# A minibinder on the helical face of a Rhynchospora pubera protein

The binder covered a largely helical surface of an RNA-directed DNA polymerase (reverse transcriptase)-related family protein from Rhynchospora pubera, possibly one domain of the full protein. Leucines and aromatic side chains lined this surface, with arginines around them and a loop alongside. All structures and binding effects described here were inferred by computation, not observed.

Target sequence: MLALAGKKATPFLFCWHLKVRPSVRLFLLLLFNNRLLTQQQLQRRHISPGSPCVLCSSQAFEDSLHLFFQCPFVNEVWNSIRLVLHAPPLVVSHSVGESLVSSFMALGSDARLRIWLAVTLWYVWTERNNVVFRRSPSSAAATVAKISQEALACLRWL

Starting binder, 66 residues: MVKLLATVSAKDMEGLVAELLKNGKIEEADMYDDYFYLRMKKKGYFTLIIKYDEDDGTFDVYKEDE

This is the structural model for those sequences.
Amino acid sequence: MLALAGKKATPFLFCWHLKVRPSVRLFLLLLFNNRLLTQQQLQRRHISPGSPCVLCSSQAFEDSLHLFFQCPFVNEVWNSIRLVLHAPPLVVSHSVGESLVSSFMALGSDARLRIWLAVTLWYVWTERNNVVFRRSPSSAAATVAKISQEALACLRWL
Amino acid sequence: MVKLLATVSAKDMEGLVAELLKNGKIEEADMYDDYFYLRMKKKGYFTLIIKYDEDDGTFDVYKEDE
Repeated sequence: MLALAGKKATPFLFCWHLKVRPSVRLFLLLLFNNRLLTQQQLQRRHISPGSPCVLCSSQAFEDSLHLFFQCPFVNEVWNSIRLVLHAPPLVVSHSVGESLVSSFMALGSDARLRIWLAVTLWYVWTERNNVVFRRSPSSAAATVAKISQEALACLRWL
Repeated sequence: MVKLLATVSAKDMEGLVAELLKNGKIEEADMYDDYFYLRMKKKGYFTLIIKYDEDDGTFDVYKEDE
């Protein structure tokens, strides 16, 4: 059963109301629309043969569905946060857009948890790019620390 | 070389990007250090660079020269 919130084809309207930095909201809009420059996108442009995900050791193909919802890295990061907050795991569906909507809807109307998830996804992309462009080793613990610092700052304005 | 085209409020930038996405004008995007790199599809391809300015609450929009 498709329990979609976007019955008039509005692509992720509640991102407008998230109490996070405007850059995070813009990022989520681009993620929902599957526009991020992953290895899948580079392969589509015939620029790259499609390298595996840099955040995990699984050698999985890097598309946004993997990177943000299936990857052991993002699930390690979110599990560290969600178990403290008593939040549900990420919801994986057949597309990045549906997975994003389903994961936010699973949080209910809890603005606090929505902030935490939004900031989590932002820092997963940031960490992926640090690995790719600065050749820094990935660290789930360092990523959780960055997420916690920013999310707590956002929560002070609720 | 990059040249500043416009400075827009965060709300207006979000609305503009949503409209561009709806109309199929954004081919792909990357972001790094609060810079957004949008590969635009209009009579070929070009890059818009969008940077959030925390102090002003605005986005600066640049076009990358080829």

The binder's first helix lay across target P22, R25, L26 and L29. Its second strand ran along the target loop from R35 to L37, and its third faced target L30. Each mutant was made from, and compared with, the running best, which at first was the starting design.

## Around target L30 and R35

L21F with I26G was computed to be strongly unfavorable. Binder L21 had rested against target L29, L30, N33 and R35, while the backbone of binder I26 hydrogen-bonded to R35. The mutant could not be placed reliably. Phenylalanine may have crowded the site, or glycine may have loosened the loop.

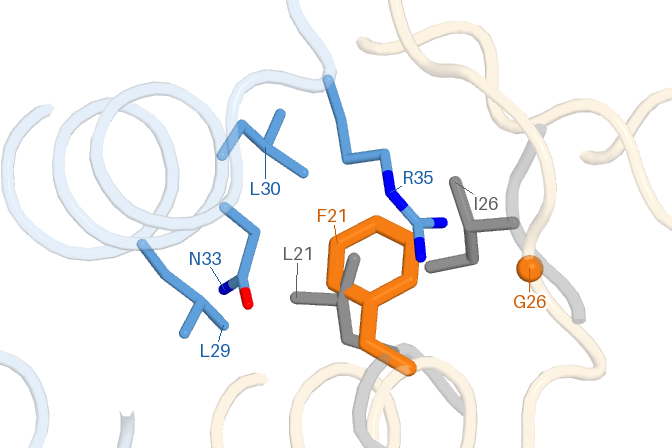
L21F and I26G with target L29, L30, N33 and R35; in close-ups, old side chains are gray, new ones orange and target residues blue. These views use one predicted model apiece and draw its polar contacts as dashes; the text goes by what most predictions agree on, which may be fewer bonds.

E27Y with F59L made the design much less likely to bind, by the model, and left its position uncertain. Binder E27 had only grazed target R35 and Q41, whereas F59 had covered target P22 and L26. A smaller leucine might have left that patch exposed, but the changes were not separated.

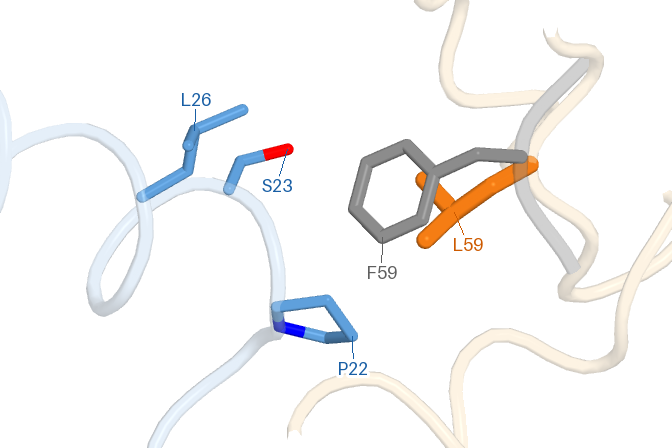
F59L with target P22, S23 and L26.

A29I was expected to hurt badly. Like the alanine, isoleucine touched target L30 and R35 and kept the backbone hydrogen bonds to R35 and L37. The binder shifted, however: its helix gained contacts with target W16 and R25, but binder V17 left target L26 and L29, and the E14 salt bridge to target R25 broke. The branched side chain probably needed more room than the site offered.

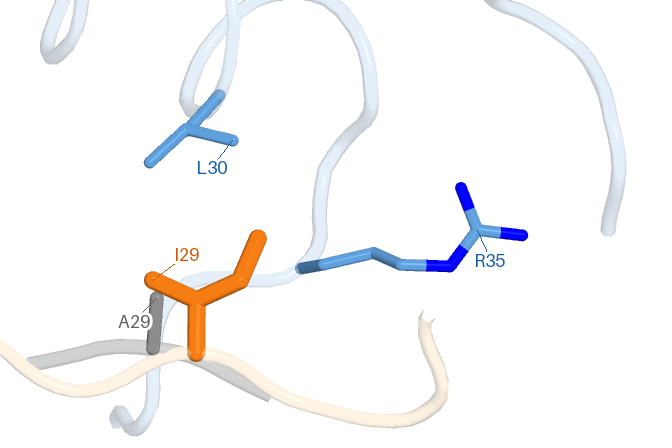
A29I with target L30 and R35.

L38D was computed to be highly unfavorable. Binder L38 had made a nonpolar contact with target L30, and the mutant had no dependable placement. Burying a carboxylate against leucine would be costly, and aspartate also suits a strand poorly.

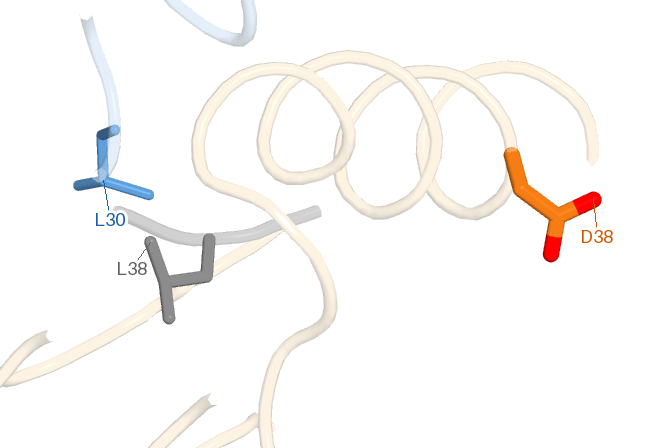
L38D, laid onto the earlier design's pose, with target L30.

## The central helix and the arginines beside it

With F36L and R39W, binding became far less likely, by the model. Binder F36 had spanned target S23, L26, F27 and L30, but leucine reached only L30. Tryptophan removed a positive charge near target R45 and lay against L37 and R45. Binder M31 also lost target L36 and W125, and D34 lost its hydrogen bond to target S23. An underfilled center was a plausible cause, though the tryptophan may have contributed.

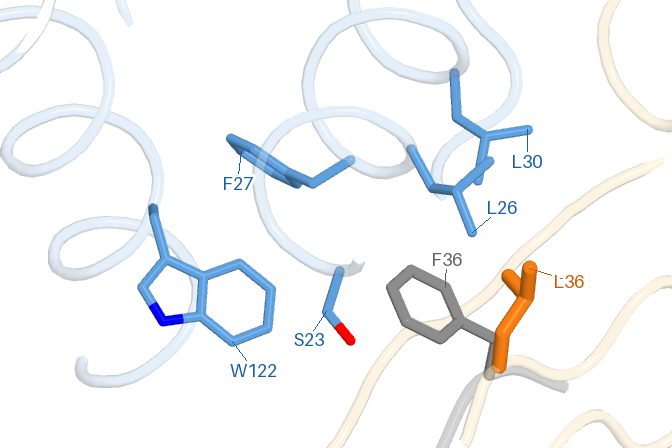
F36L with target S23, L26, F27, L30 and W122.

F36Y was expected to hurt. Tyrosine hydrogen-bonded to the backbone of target S23 and still met L26 and L30, but lost F27, while binder D34 lost its own bond to S23. The hydroxyl apparently disrupted more than it added in this mostly nonpolar site.

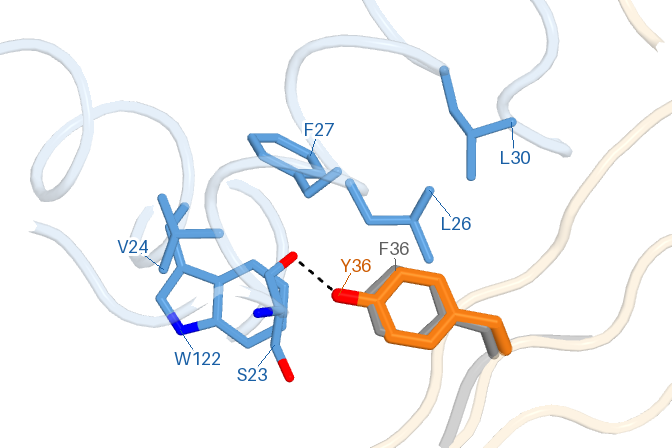
F36Y with target S23, V24, L26, F27, L30 and W122.

V17E with R39E was computed to be roughly neutral and was not kept. At binder position 39, a salt bridge replaced the like-charge pairing with target R45. Position 17 traded target L26 and L29 for W16, and binder E14 and L21 lost contacts too. A gain at R45 may have offset a poorer helix fit.

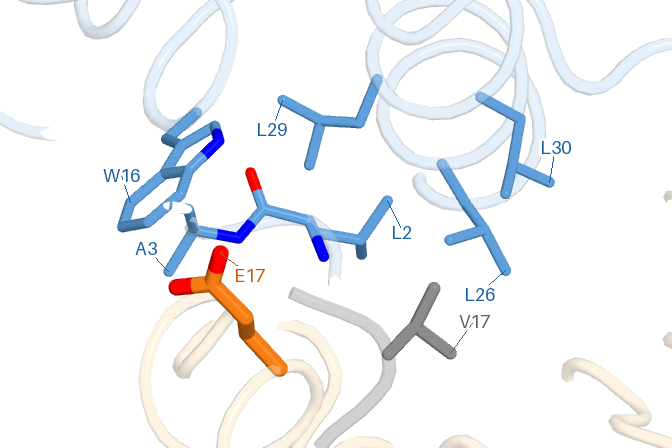
V17E with target L2, A3, W16, L26, L29 and L30.

E28P left the design less likely to bind, by the model. Binder E28 had lain against target L37 and R45, forming a salt bridge with the latter. Proline touched both, as well as Q41, but carried no charge. Binder E27 took over the salt bridge, apparently without making up for the loss or for a proline within the strand.

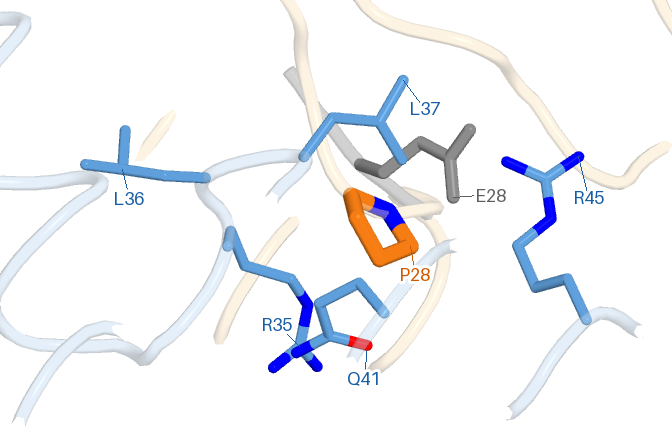
E28P with target R35, L36, L37, Q41 and R45.

E14D with E27L was expected to hurt greatly. Binder E14 had formed a salt bridge with target R25, while E27 had little contact with the target. No convincing complex emerged. Aspartate is shorter and less suited to a helix, and leucine removed a charge near target R35, but neither could be singled out.

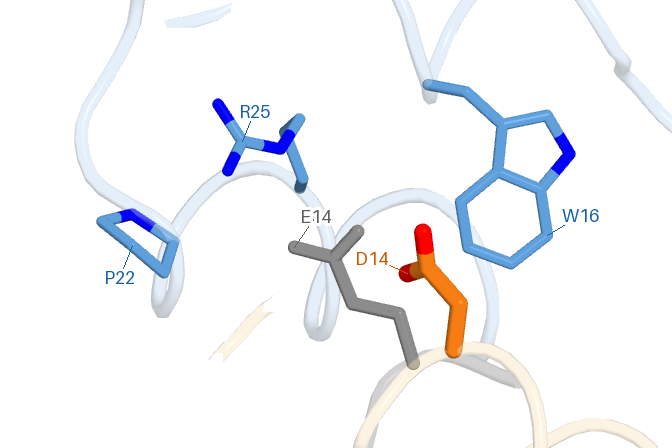
E14D, laid onto the earlier design's pose, with target W16, P22 and R25.

## The rim at target R21, R25 and R45

E54Y with G57N was computed to be favorable, and this mutant became the running best. Binder E54 had scarcely reached target R21, whereas tyrosine lay against it and formed a hydrogen bond. Asparagine brushed target P22, where glycine had made no lasting contact. An aromatic ring suits arginine's flat guanidinium group, so tyrosine was the likelier contributor, although neither change was tested alone.

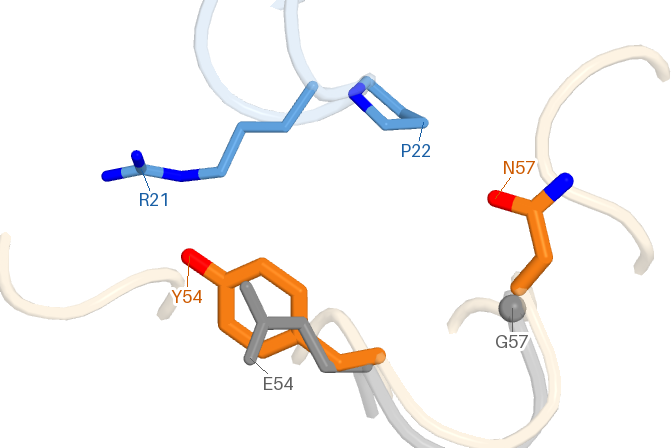
E54Y and G57N with target R21 and P22.

E14F was expected to make little difference and was set aside. Phenylalanine gave up the salt bridge to target R25 and settled against W16, which binder A18 no longer touched. The salt bridge therefore seemed replaceable, perhaps by this aromatic contact.

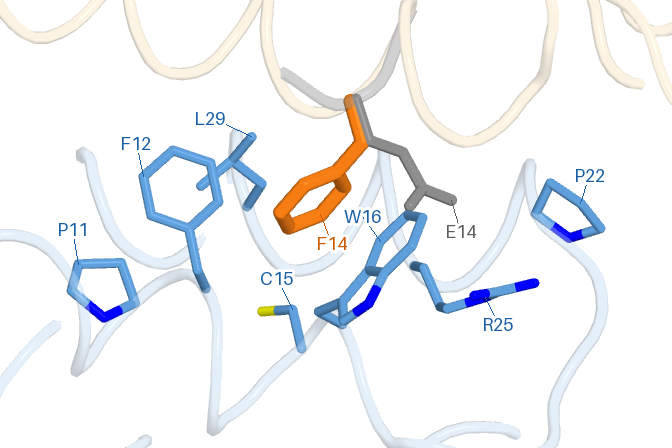
E14F with target P11, F12, C15, W16, P22, R25 and L29.

E28D made binding much less likely, by the model. Glutamate had contacted target L37 and paired with R45, but with aspartate the binder found no reliable position. Since the charge was unchanged, the result suggested that reach or strand preference mattered.

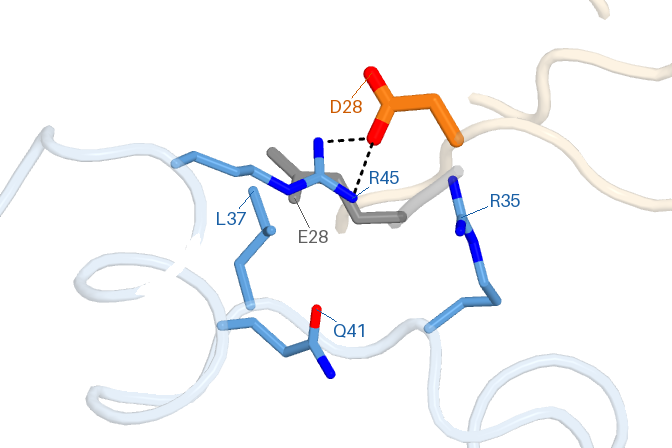
E28D with target R35, L37, Q41 and R45.

D30E with R39P was computed to be unfavorable. Binder position 30 kept its contact with target L37, while proline lost touch with target R45, and binder E28 no longer lay as closely against that arginine. Proline lacks a backbone NH and may have distorted the strand, though its effect was not isolated.

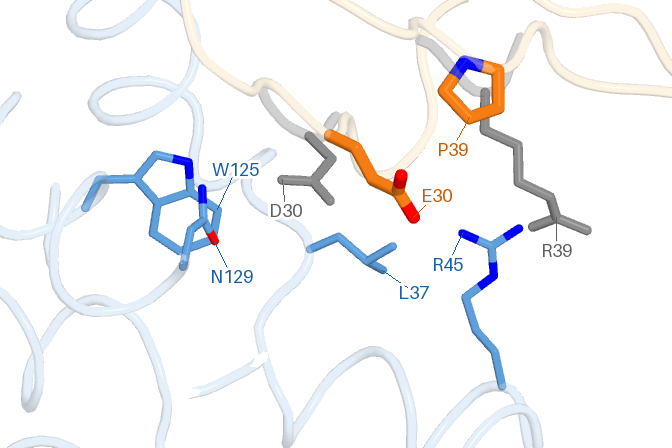
D30E and R39P with target L37, R45, W125 and N129.

## From target P22 across to W122 and the R35 loop

A18G with F36Y was expected to hurt severely. The binder shifted, with position 18 leaving target W16 and the tyrosine meeting target L30 and L37 instead of S23, L26 and F27. The salt bridges to target R21 and R25 were lost. F36Y had already been unfavorable alone, and glycine may have added to this by weakening the helix.

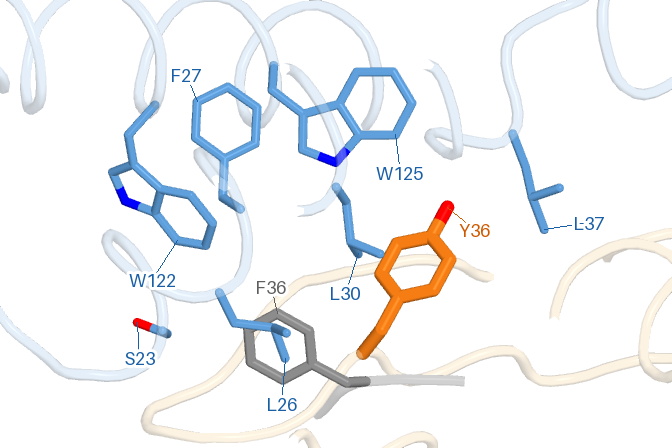
F36Y with target S23, L26, F27, L30, L37, W122 and W125.

D34E left the design about as likely to bind, by the model, and was not carried forward. Glutamate preserved both the salt bridge to target R21 and the hydrogen bond to S23. This binder loop apparently had room for either acid.

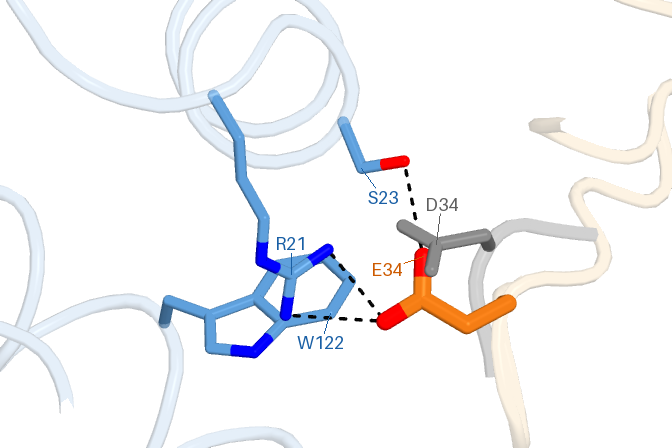
D34E with target R21, S23 and W122.

F59Y was computed to be unfavorable. The ring stayed against target P22 and L26, and the hydroxyl added hydrogen bonds to the backbone of P22 and S23. The contacts did not explain the decline, although stripping water from a hydroxyl can cost more than its new bonds repay.

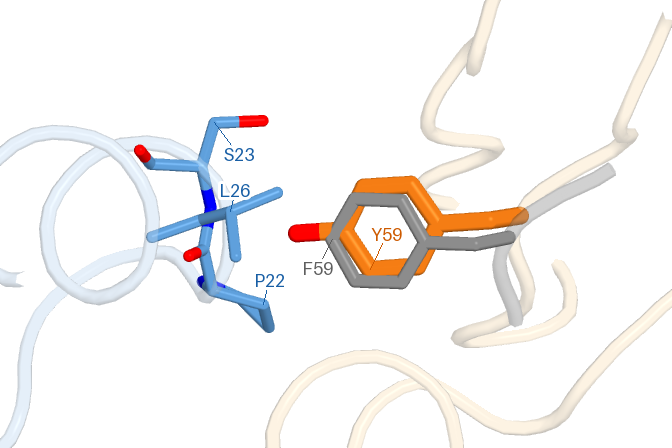
F59Y with target P22, S23 and L26.

M31V was expected to help and joined the running best. Methionine had touched target F27, L36 and W125, whereas valine met W122 instead, keeping the backbone hydrogen bonds to W125 and N129. The gain was not obvious from the contacts, but valine favors strands and may have steadied this backbone.

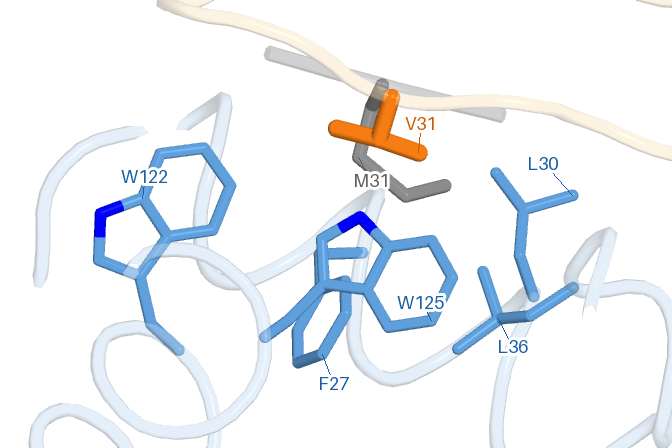
M31V with target F27, L30, L36, W122 and W125.

I26E made the design far less likely to bind, by the model, with no trustworthy placement. Binder I26 had hydrogen-bonded to target R35 through its backbone, which glutamate could also have done. As the earlier mutant with glycine here had fared similarly, isoleucine may have supported the loop's shape.

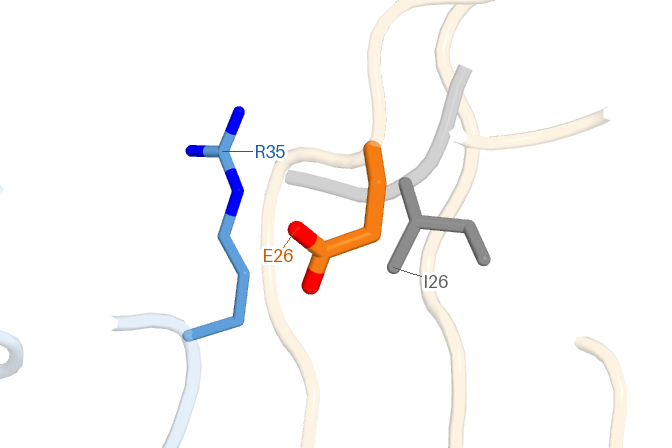
I26E with target R35.

## The whole interface

The best design carried M31V, E54Y and G57N. It was more likely to bind than the starting design, by the model, and its interface was predicted with confidence.

Final binder: MVKLLATVSAKDMEGLVAELLKNGKIEEADVYDDYFYLRMKKKGYFTLIIKYDYDDNTFDVYKEDE

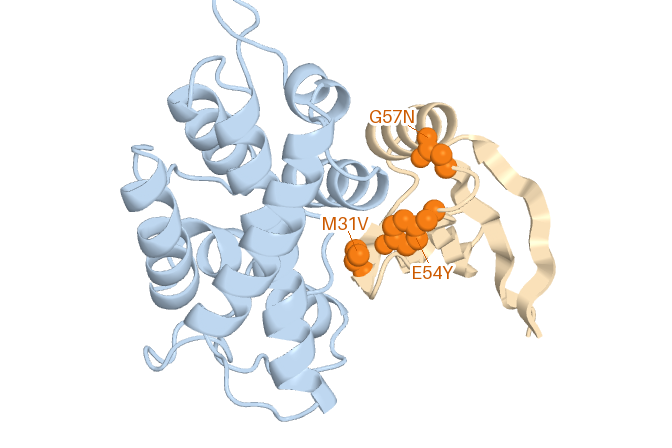
The final complex, with the target pale blue, the binder pale orange and side chains that differ from the start as orange spheres.

The predictions favored a nonpolar center over target P22, L26, F27 and L30, with phenylalanine at binder positions 36 and 59 and leucine at 38. Binder V17 and L21 extended this cover to target L29. Along the target's R35 to L37 loop, they favored backbone pairing through a small A29, with I26 retained nearby. Valine was preferred to methionine at binder position 31, beside target W122.

Around the rim, the predictions favored a full-length glutamate at binder position 28 for target R45, and either acid at 34 together with the Y54 and N57 pair near target R21 and P22. Binder position 14 accepted glutamate or phenylalanine. They argued against hydroxyls on the central rings, charge at 38, bulk at 29 or 26 turning acidic, and more tentatively against strand prolines and new glycines.